Interviewer: How does a helix cover an exposed hydrophobic patch on a beta sheet while satisfying the charges around it? That is the problem this Bacilli pseudouridine synthase poses for a 66-residue minibinder.

The target is: ALFLFYKPRGVISAVEDNKGRKVVTDYFEDVQERLYPVGRLDYDTSGLLVMTNDGELANHLMHPRYALEKKYVAKVEGIPNRPALAPLKTGVSIDGKMTAPAKVEILSTDKAKKTAIVALTIHQGMNHQVKKMFKAVGFPVIKLSREAYGNLTLAGLQPGEHRPIKPQELHDLRQLTGEQEEAH

The starting binder is: QSEAELIVARLIIILELHYDDEEIIQEAKQYLKERGLDLSSEKRPKMTVEQAEQVREALMEFLEQR

Computed backbone of the complex, before any changes:
């Protein structure tokens, strides 16, 4: 079984927590299978998280060779313009390595609060990559949400809701990862 | 996934990013209901692009009032 989950902010991407904080599996009490997250989102990050009991599928989805696109929407401190964000498109240095090309779009700005909403699409999975990229260009992330992972999106979901993956979604995901029925 | 559902999904994310809790989503849903607009997940696969734009406009208005 595989579920799409709109992880709320303030929830740990784990099966359990030794300090009794909310964990993602708390939102799946209506599901009989024992689910665990595929990858993780930070405690204070919201958005699309895949939940499954299929370890082979989980390993496939997380394998770095596939370089699936990940779309994020961030609230950042400051009001960027396109030139200020241009280095995100070509690459910035984080942890001693240059990031790969990415897509960036300013969605809105709030001059009164001096914040902005910016979308960023990457195909890498470096540690805390999105937050480090924005910090490198001078616009620290206040809040982050993952909007999409490959062809998977949050359509039809609100924070805290989940649904099973549709057969077509799984098929399309396997096409994107280059894994199909064995070479046929 | 219709184009309309993707538009609404992005707007829910933006709304959630502006505020810290689930209550803002409920307030936004109430604001929409008062204007005859529905954010219910049961109805969104059938939402037209025009309906999604009406929801977008209402949500942006909701955000501006806050």
């Amino acid at each position: 079984a595989l579920f799409l989950f709109y992880k709320p902010r303030g929830v740990i991407s784990a099966v359990e927590d030794n300090k009794g904080r909310k964990v993602v599996t708390d939102y799946f009490e209506d599901v009989q299978e024992r689910l665990y997250p595929v990858g993780r989102l930070d405690y204070d990050t919201s958005g699309l998280l895949v939940m499954t009991n299929d370890g082979e599928l989980a390993n496939h989805l997380m394998h770095p060779r596939y370089a699936l696109e990940k779309k994020y929407v961030a609230k950042v401190e400051g009001i960027p313009n396109r030139p200020a964000l241009a280095p995100l498109k070509t690459g910035v240095s984080i942890d001693g390595k240059m990031t790969a090309p990415a897509k960036v779009e300013i969605l809105s700005t709030d001059k009164a609060k001096k914040t902005a909403i910016v979308a960023l699409t990457i195909h890498q999975g470096m540690n805390h990559q999105v937050k480090k990229m924005f910090k490198a260009v001078g616009f620290p992330v206040i809040k982050l949400s993952r909007e999409a992972y490959g062809n998977l999106t949050l359509a039809g979901l609100q924070p805290g809701e989940h649904r099973p993956i549709k057969p077509q979604e799984l098929h399309d995901l396997r096409q994107l990862t280059g894994e199909q029925e064995e070479a046929h | 996934q219709s184009e309309a559902e993707l538009i609404v999904a992005r707007l829910i994310i933006i709304l959630e990013l502006h505020y810290d809790d689930e209550e803002i989503i409920q307030e936004a849903k109430q604001y929409l209901k008062e204007r005859g607009l529905d954010l219910s997940s049961e109805k969104r696969p059938k939402m037209t692009v025009e309906q999604a734009e009406q929801v977008r406009e209402a949500l942006m208005e909701f955000l501006e009032q806050r």

Designer: Its first helix lays I13 and L17 across the patch, flanked by charged side chains. All structures and outcomes here are computed predictions, with no experimental confirmation.

Interviewer: What happens with L17F in the binder's helix 1 and E22D in helix 2?

Designer: Predicted affinity is lower. L17 nestles among target V73, I117 and L144, while E22 makes no lasting contact. The variant cannot be placed reliably, so crowding by the ring is only an inference.

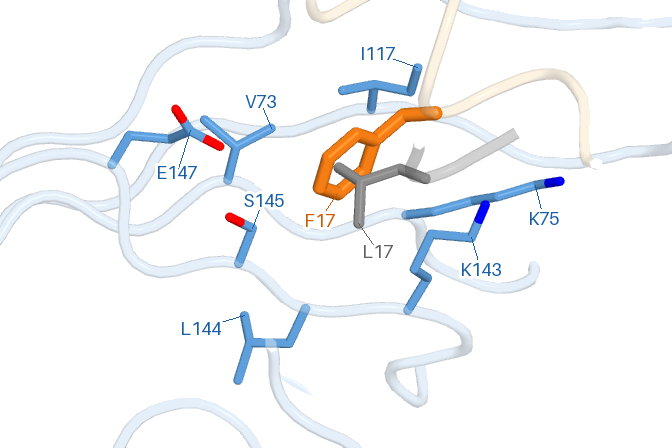
L17F near target V73, I117 and L144, with the old side chain gray, the new one orange and target residues blue. The close-ups each come from a single predicted structure, whose polar contacts are dashed; the description keeps to bonds found in a majority of the models.

Interviewer: And E5Q in helix 1, with L39Y in a loop?

Designer: Predicted binding is essentially unchanged. Glutamine loosens the contact with target A155, and tyrosine, like leucine, only grazes target Q158. The start remains the running best.

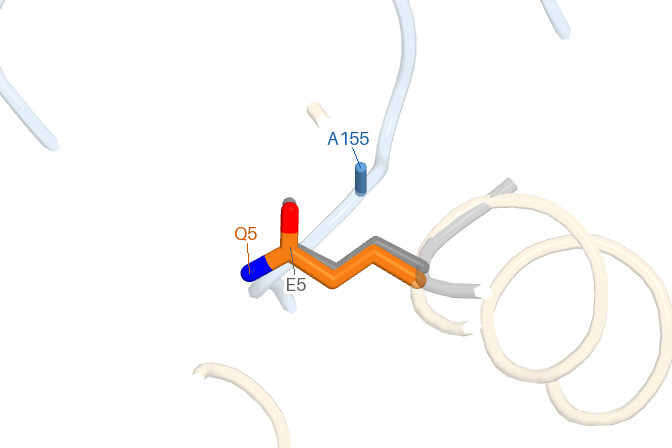
E5Q beside target A155.

Interviewer: What about R10Q in helix 1 and D20F in the following loop?

Designer: Predicted binding is weaker. R10's salt bridge to target E147 becomes a hydrogen bond, its packing on target L107 disappears, and D20's bridge to target K143 becomes simple packing. Losing charge pairs probably hurts, though neither substitution is isolated.

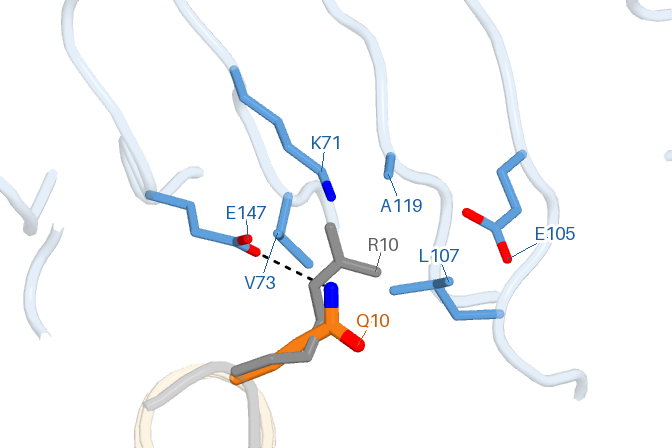
R10Q near target E105, L107 and E147.

Interviewer: How do E16N and H18R, both in helix 1, fare?

Designer: Predicted affinity is higher, making this the running best. Position 16 trades polar bonds with target R9 and S46 for packing against target P159. Where histidine only skimmed the surface, the longer, positive R18 pairs with target D110. Binder R10 also gains a bridge to target E105. Either substitution could be responsible.

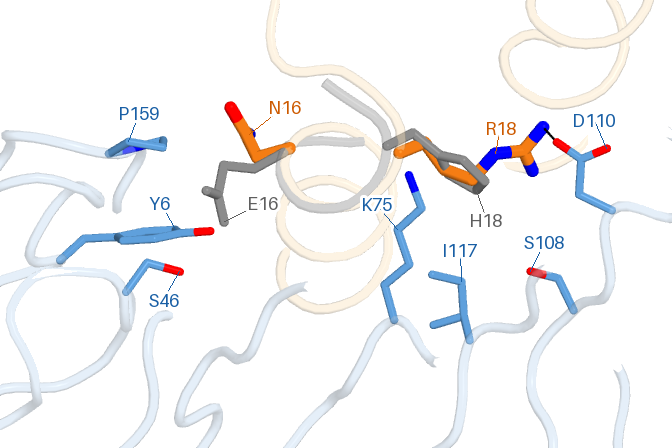
E16N and H18R with target S46, D110 and P159.

Interviewer: Suppose that helix also takes A9D and R10H?

Designer: By the model, it is less likely to bind. D9 loses alanine's faint touch on target L154 and A155. H10 still meets target L107 but forfeits the bridges to target E105 and E147, and the binder shifts. Removing positive charge while adding negative plausibly suits this acidic area poorly.

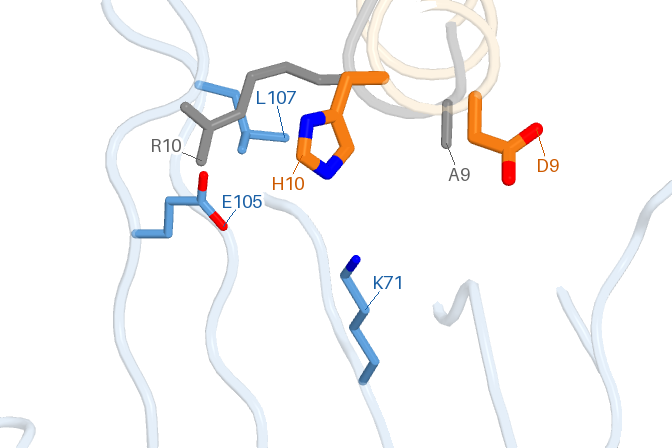
R10H and A9D near target E105 and L107, with the old binder laid onto the new pose.

Interviewer: What does L17F do alongside R18M?

Designer: Predicted binding is far weaker, and no dependable pose emerges. The pair replaces both the leucine against the sheet and the charge that paired with target D110, so both losses may contribute.

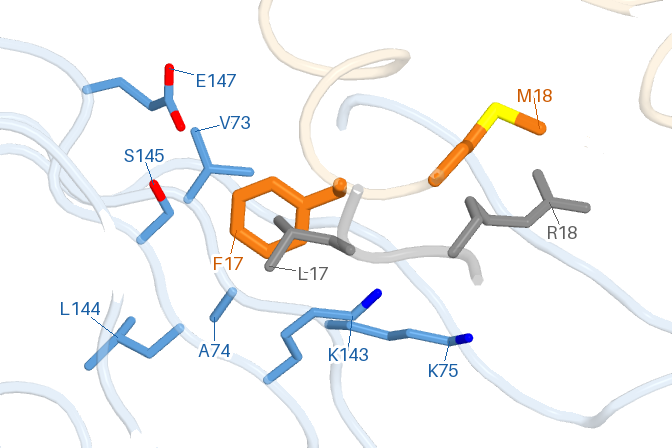
L17F and R18M near target V73, K75 and K143.

Interviewer: And V49P, in helix 4?

Designer: Predicted affinity is much lower. Neither residue steadily touches the target, yet contacts with target Y6, Q158 and P159 vanish. Proline may distort the helix and disturb the binding face indirectly.

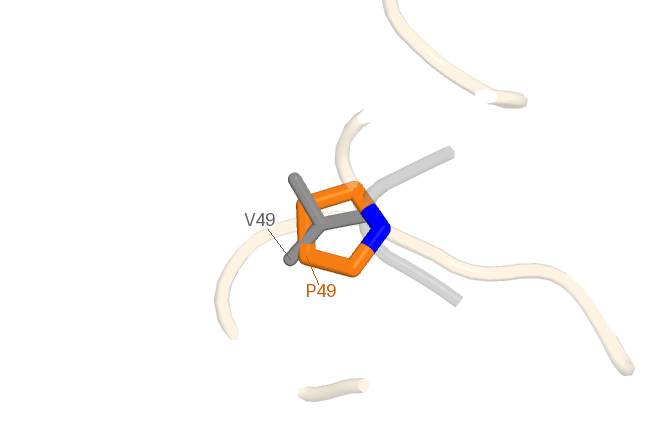
V49P, with the old binder laid onto the new pose and no target residue nearby.

Interviewer: What about two aromatics in helix 1, I14Y and N16F?

Designer: The model finds binding less likely. Position 14 moves from target L107 to S108 and I117. F16 retains target P159 and adds a backbone hydrogen bond to target K143. These contacts don't explain the decline.

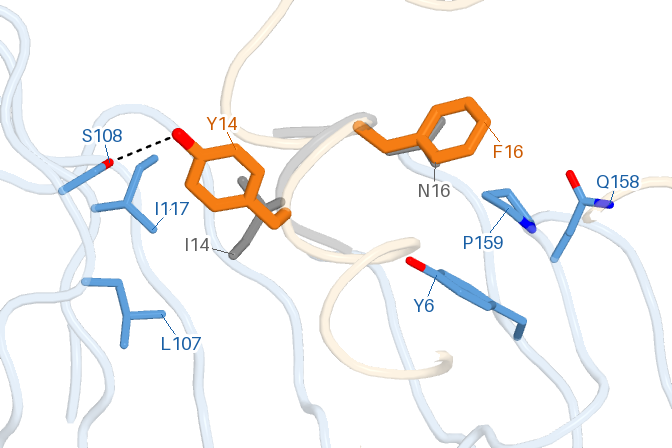
I14Y and N16F near target S108, I117 and P159.

Interviewer: How does L17T do alone?

Designer: Predicted binding is far weaker, with no reliable placement. Threonine is shorter, polar and less comfortable in helices, so it probably cannot reproduce leucine's fit against target V73 and K143 through S145.

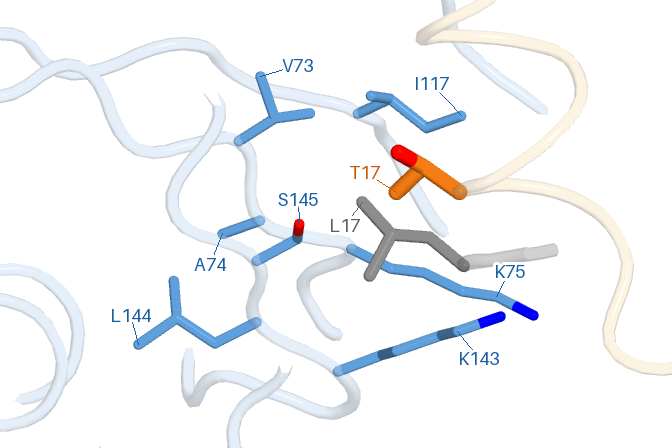
L17T among target V73, K143, L144 and S145.

Interviewer: And the loop substitution L39E?

Designer: It gives much lower predicted affinity. L39's backbone hydrogen bond to target Q158 gives way to a hydrogen bond from glutamate. The binder shifts, losing packing on target T153 and Y6 and R10's bridge to target E147. That wider rearrangement may be the cost.

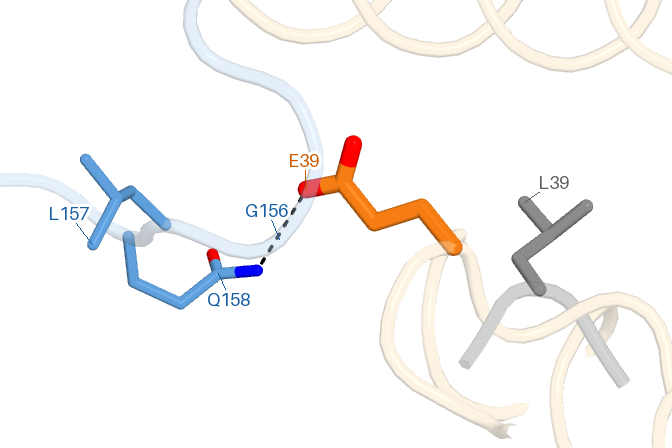
L39E near target Q158, with the old binder laid onto the new pose.

Interviewer: What follows from L6Y in helix 1 and Y19T just beyond it?

Designer: Predicted affinity holds about level, so neither is kept. Binder position 6 exchanges target T153 for packing and a hydrogen bond with target E147, while position 19 stays peripheral. Binder R44 releases target G156 and L157, perhaps offsetting any gain.

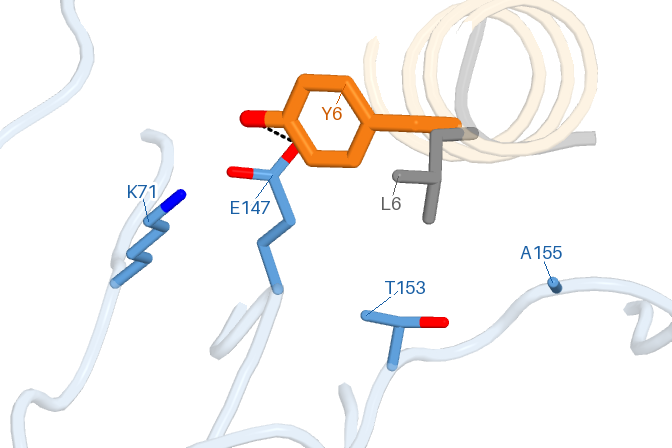
L6Y near target E147 and T153.

Interviewer: And L6Q with I12Q, in the same helix?

Designer: Predicted binding is weaker. Q6 lets go of target T153, while Q12 engages target Y6, L157 and Q158, which isoleucine only brushed. Binder E42 gains salt bridges, but binder I13, D20 and R44 lose contacts. The new polar bonds apparently fail to repay those losses.

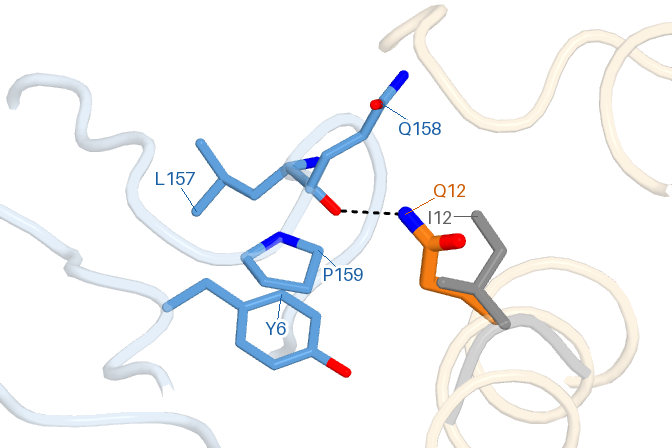
I12Q near target Y6, L157 and Q158.

Interviewer: What about K43E and P45A, in helix 3?

Designer: This variant is more likely to bind, by the model, and becomes the running best. Neither position steadily contacts the target, before or after. Removing proline might stabilize the helix, but the charge reversal could matter too.

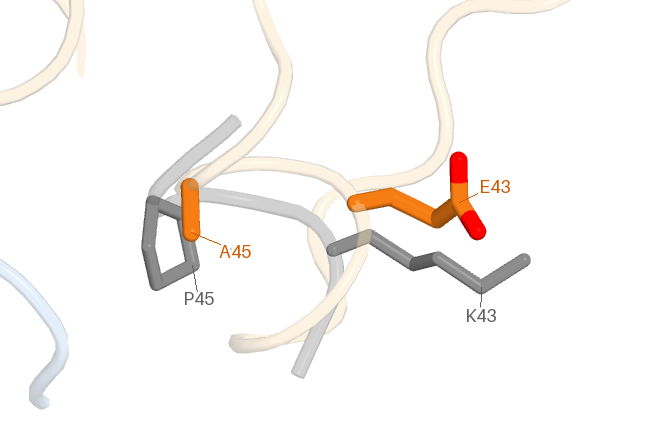
K43E and P45A, with no target residue close enough to draw.

Interviewer: How does I12V fare?

Designer: Predicted binding is stronger, and valine is carried forward. It packs against target Q158, which isoleucine merely skimmed. Binder R18 gains a backbone hydrogen bond to target K75, and binder S41 settles against target G156. The smaller side chain may allow closer seating.

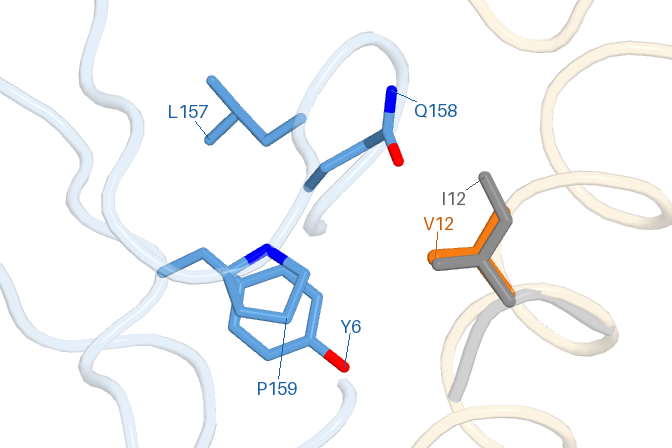
I12V near target Y6, Q158 and P159.

Interviewer: And S41A, in helix 3?

Designer: Predicted affinity is far lower, so the running best stands. Serine hydrogen-bonds to the backbone of target G156, whereas alanine lacks the hydroxyl and hardly reaches it. Loosening that contact may explain the drop, although binder L39 gains a backbone bond to target Q158.

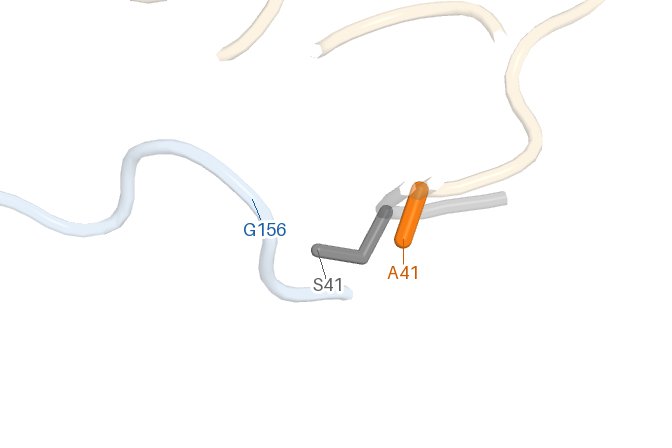
S41A beside target G156.

Interviewer: What if S41A comes with L63F, in helix 4?

Designer: Predicted affinity is higher than for the running best, and both are kept. A41 still lacks serine's hydrogen bond but now packs against target G156, and binder I14 reaches target I117. Since S41A alone fared badly, L63F makes the difference here. Neither leucine nor phenylalanine steadily touches the target, so I infer an adjustment within the binder's fold.

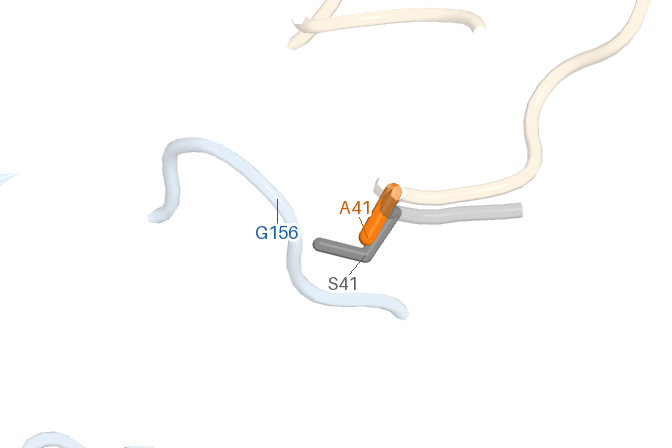
S41A next to target G156.

Interviewer: Which design comes out best overall?

Designer: That one, carrying I12V, E16N, H18R, S41A, K43E, P45A and L63F. Its predicted binding is far stronger than the start's, with a confidently modelled interface.

Its sequence is: QSEAELIVARLVIILNLRYDDEEIIQEAKQYLKERGLDLSAEERAKMTVEQAEQVREALMEFFEQR

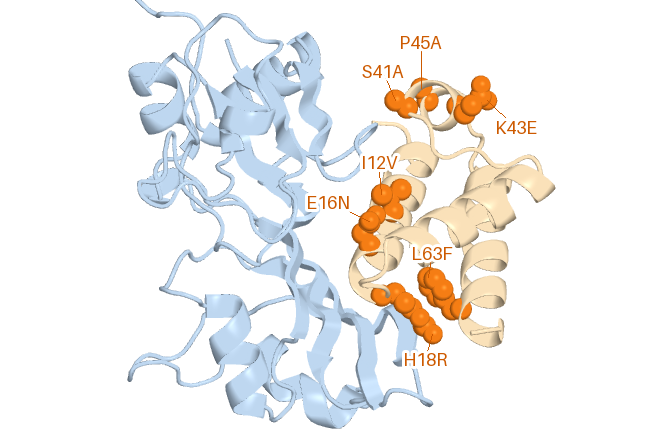
The final complex, with the target pale blue, the binder pale orange and side chains differing from the start as orange spheres.

Interviewer: So what does this target want from a binder?

Designer: The predictions favor a helix presenting aliphatic I13, I14 and L17 to the sheet around target V73, L107 and I117. Complementary charges surround them: binder R10 against target E105 and E147, R18 against target D110, and D20 against target K143. Along the target's loop from T153 to P159, they favor a sizeable packing residue at binder position 6, compact V12, and N16, which arrived together with R18.

They disfavor threonine at binder position 17, glutamate at 39 and proline at 49, along with the variants containing F17 or lacking R10. The supporting helices matter too: E43 and A45 are favored as a pair, and alanine at 41 only alongside F63.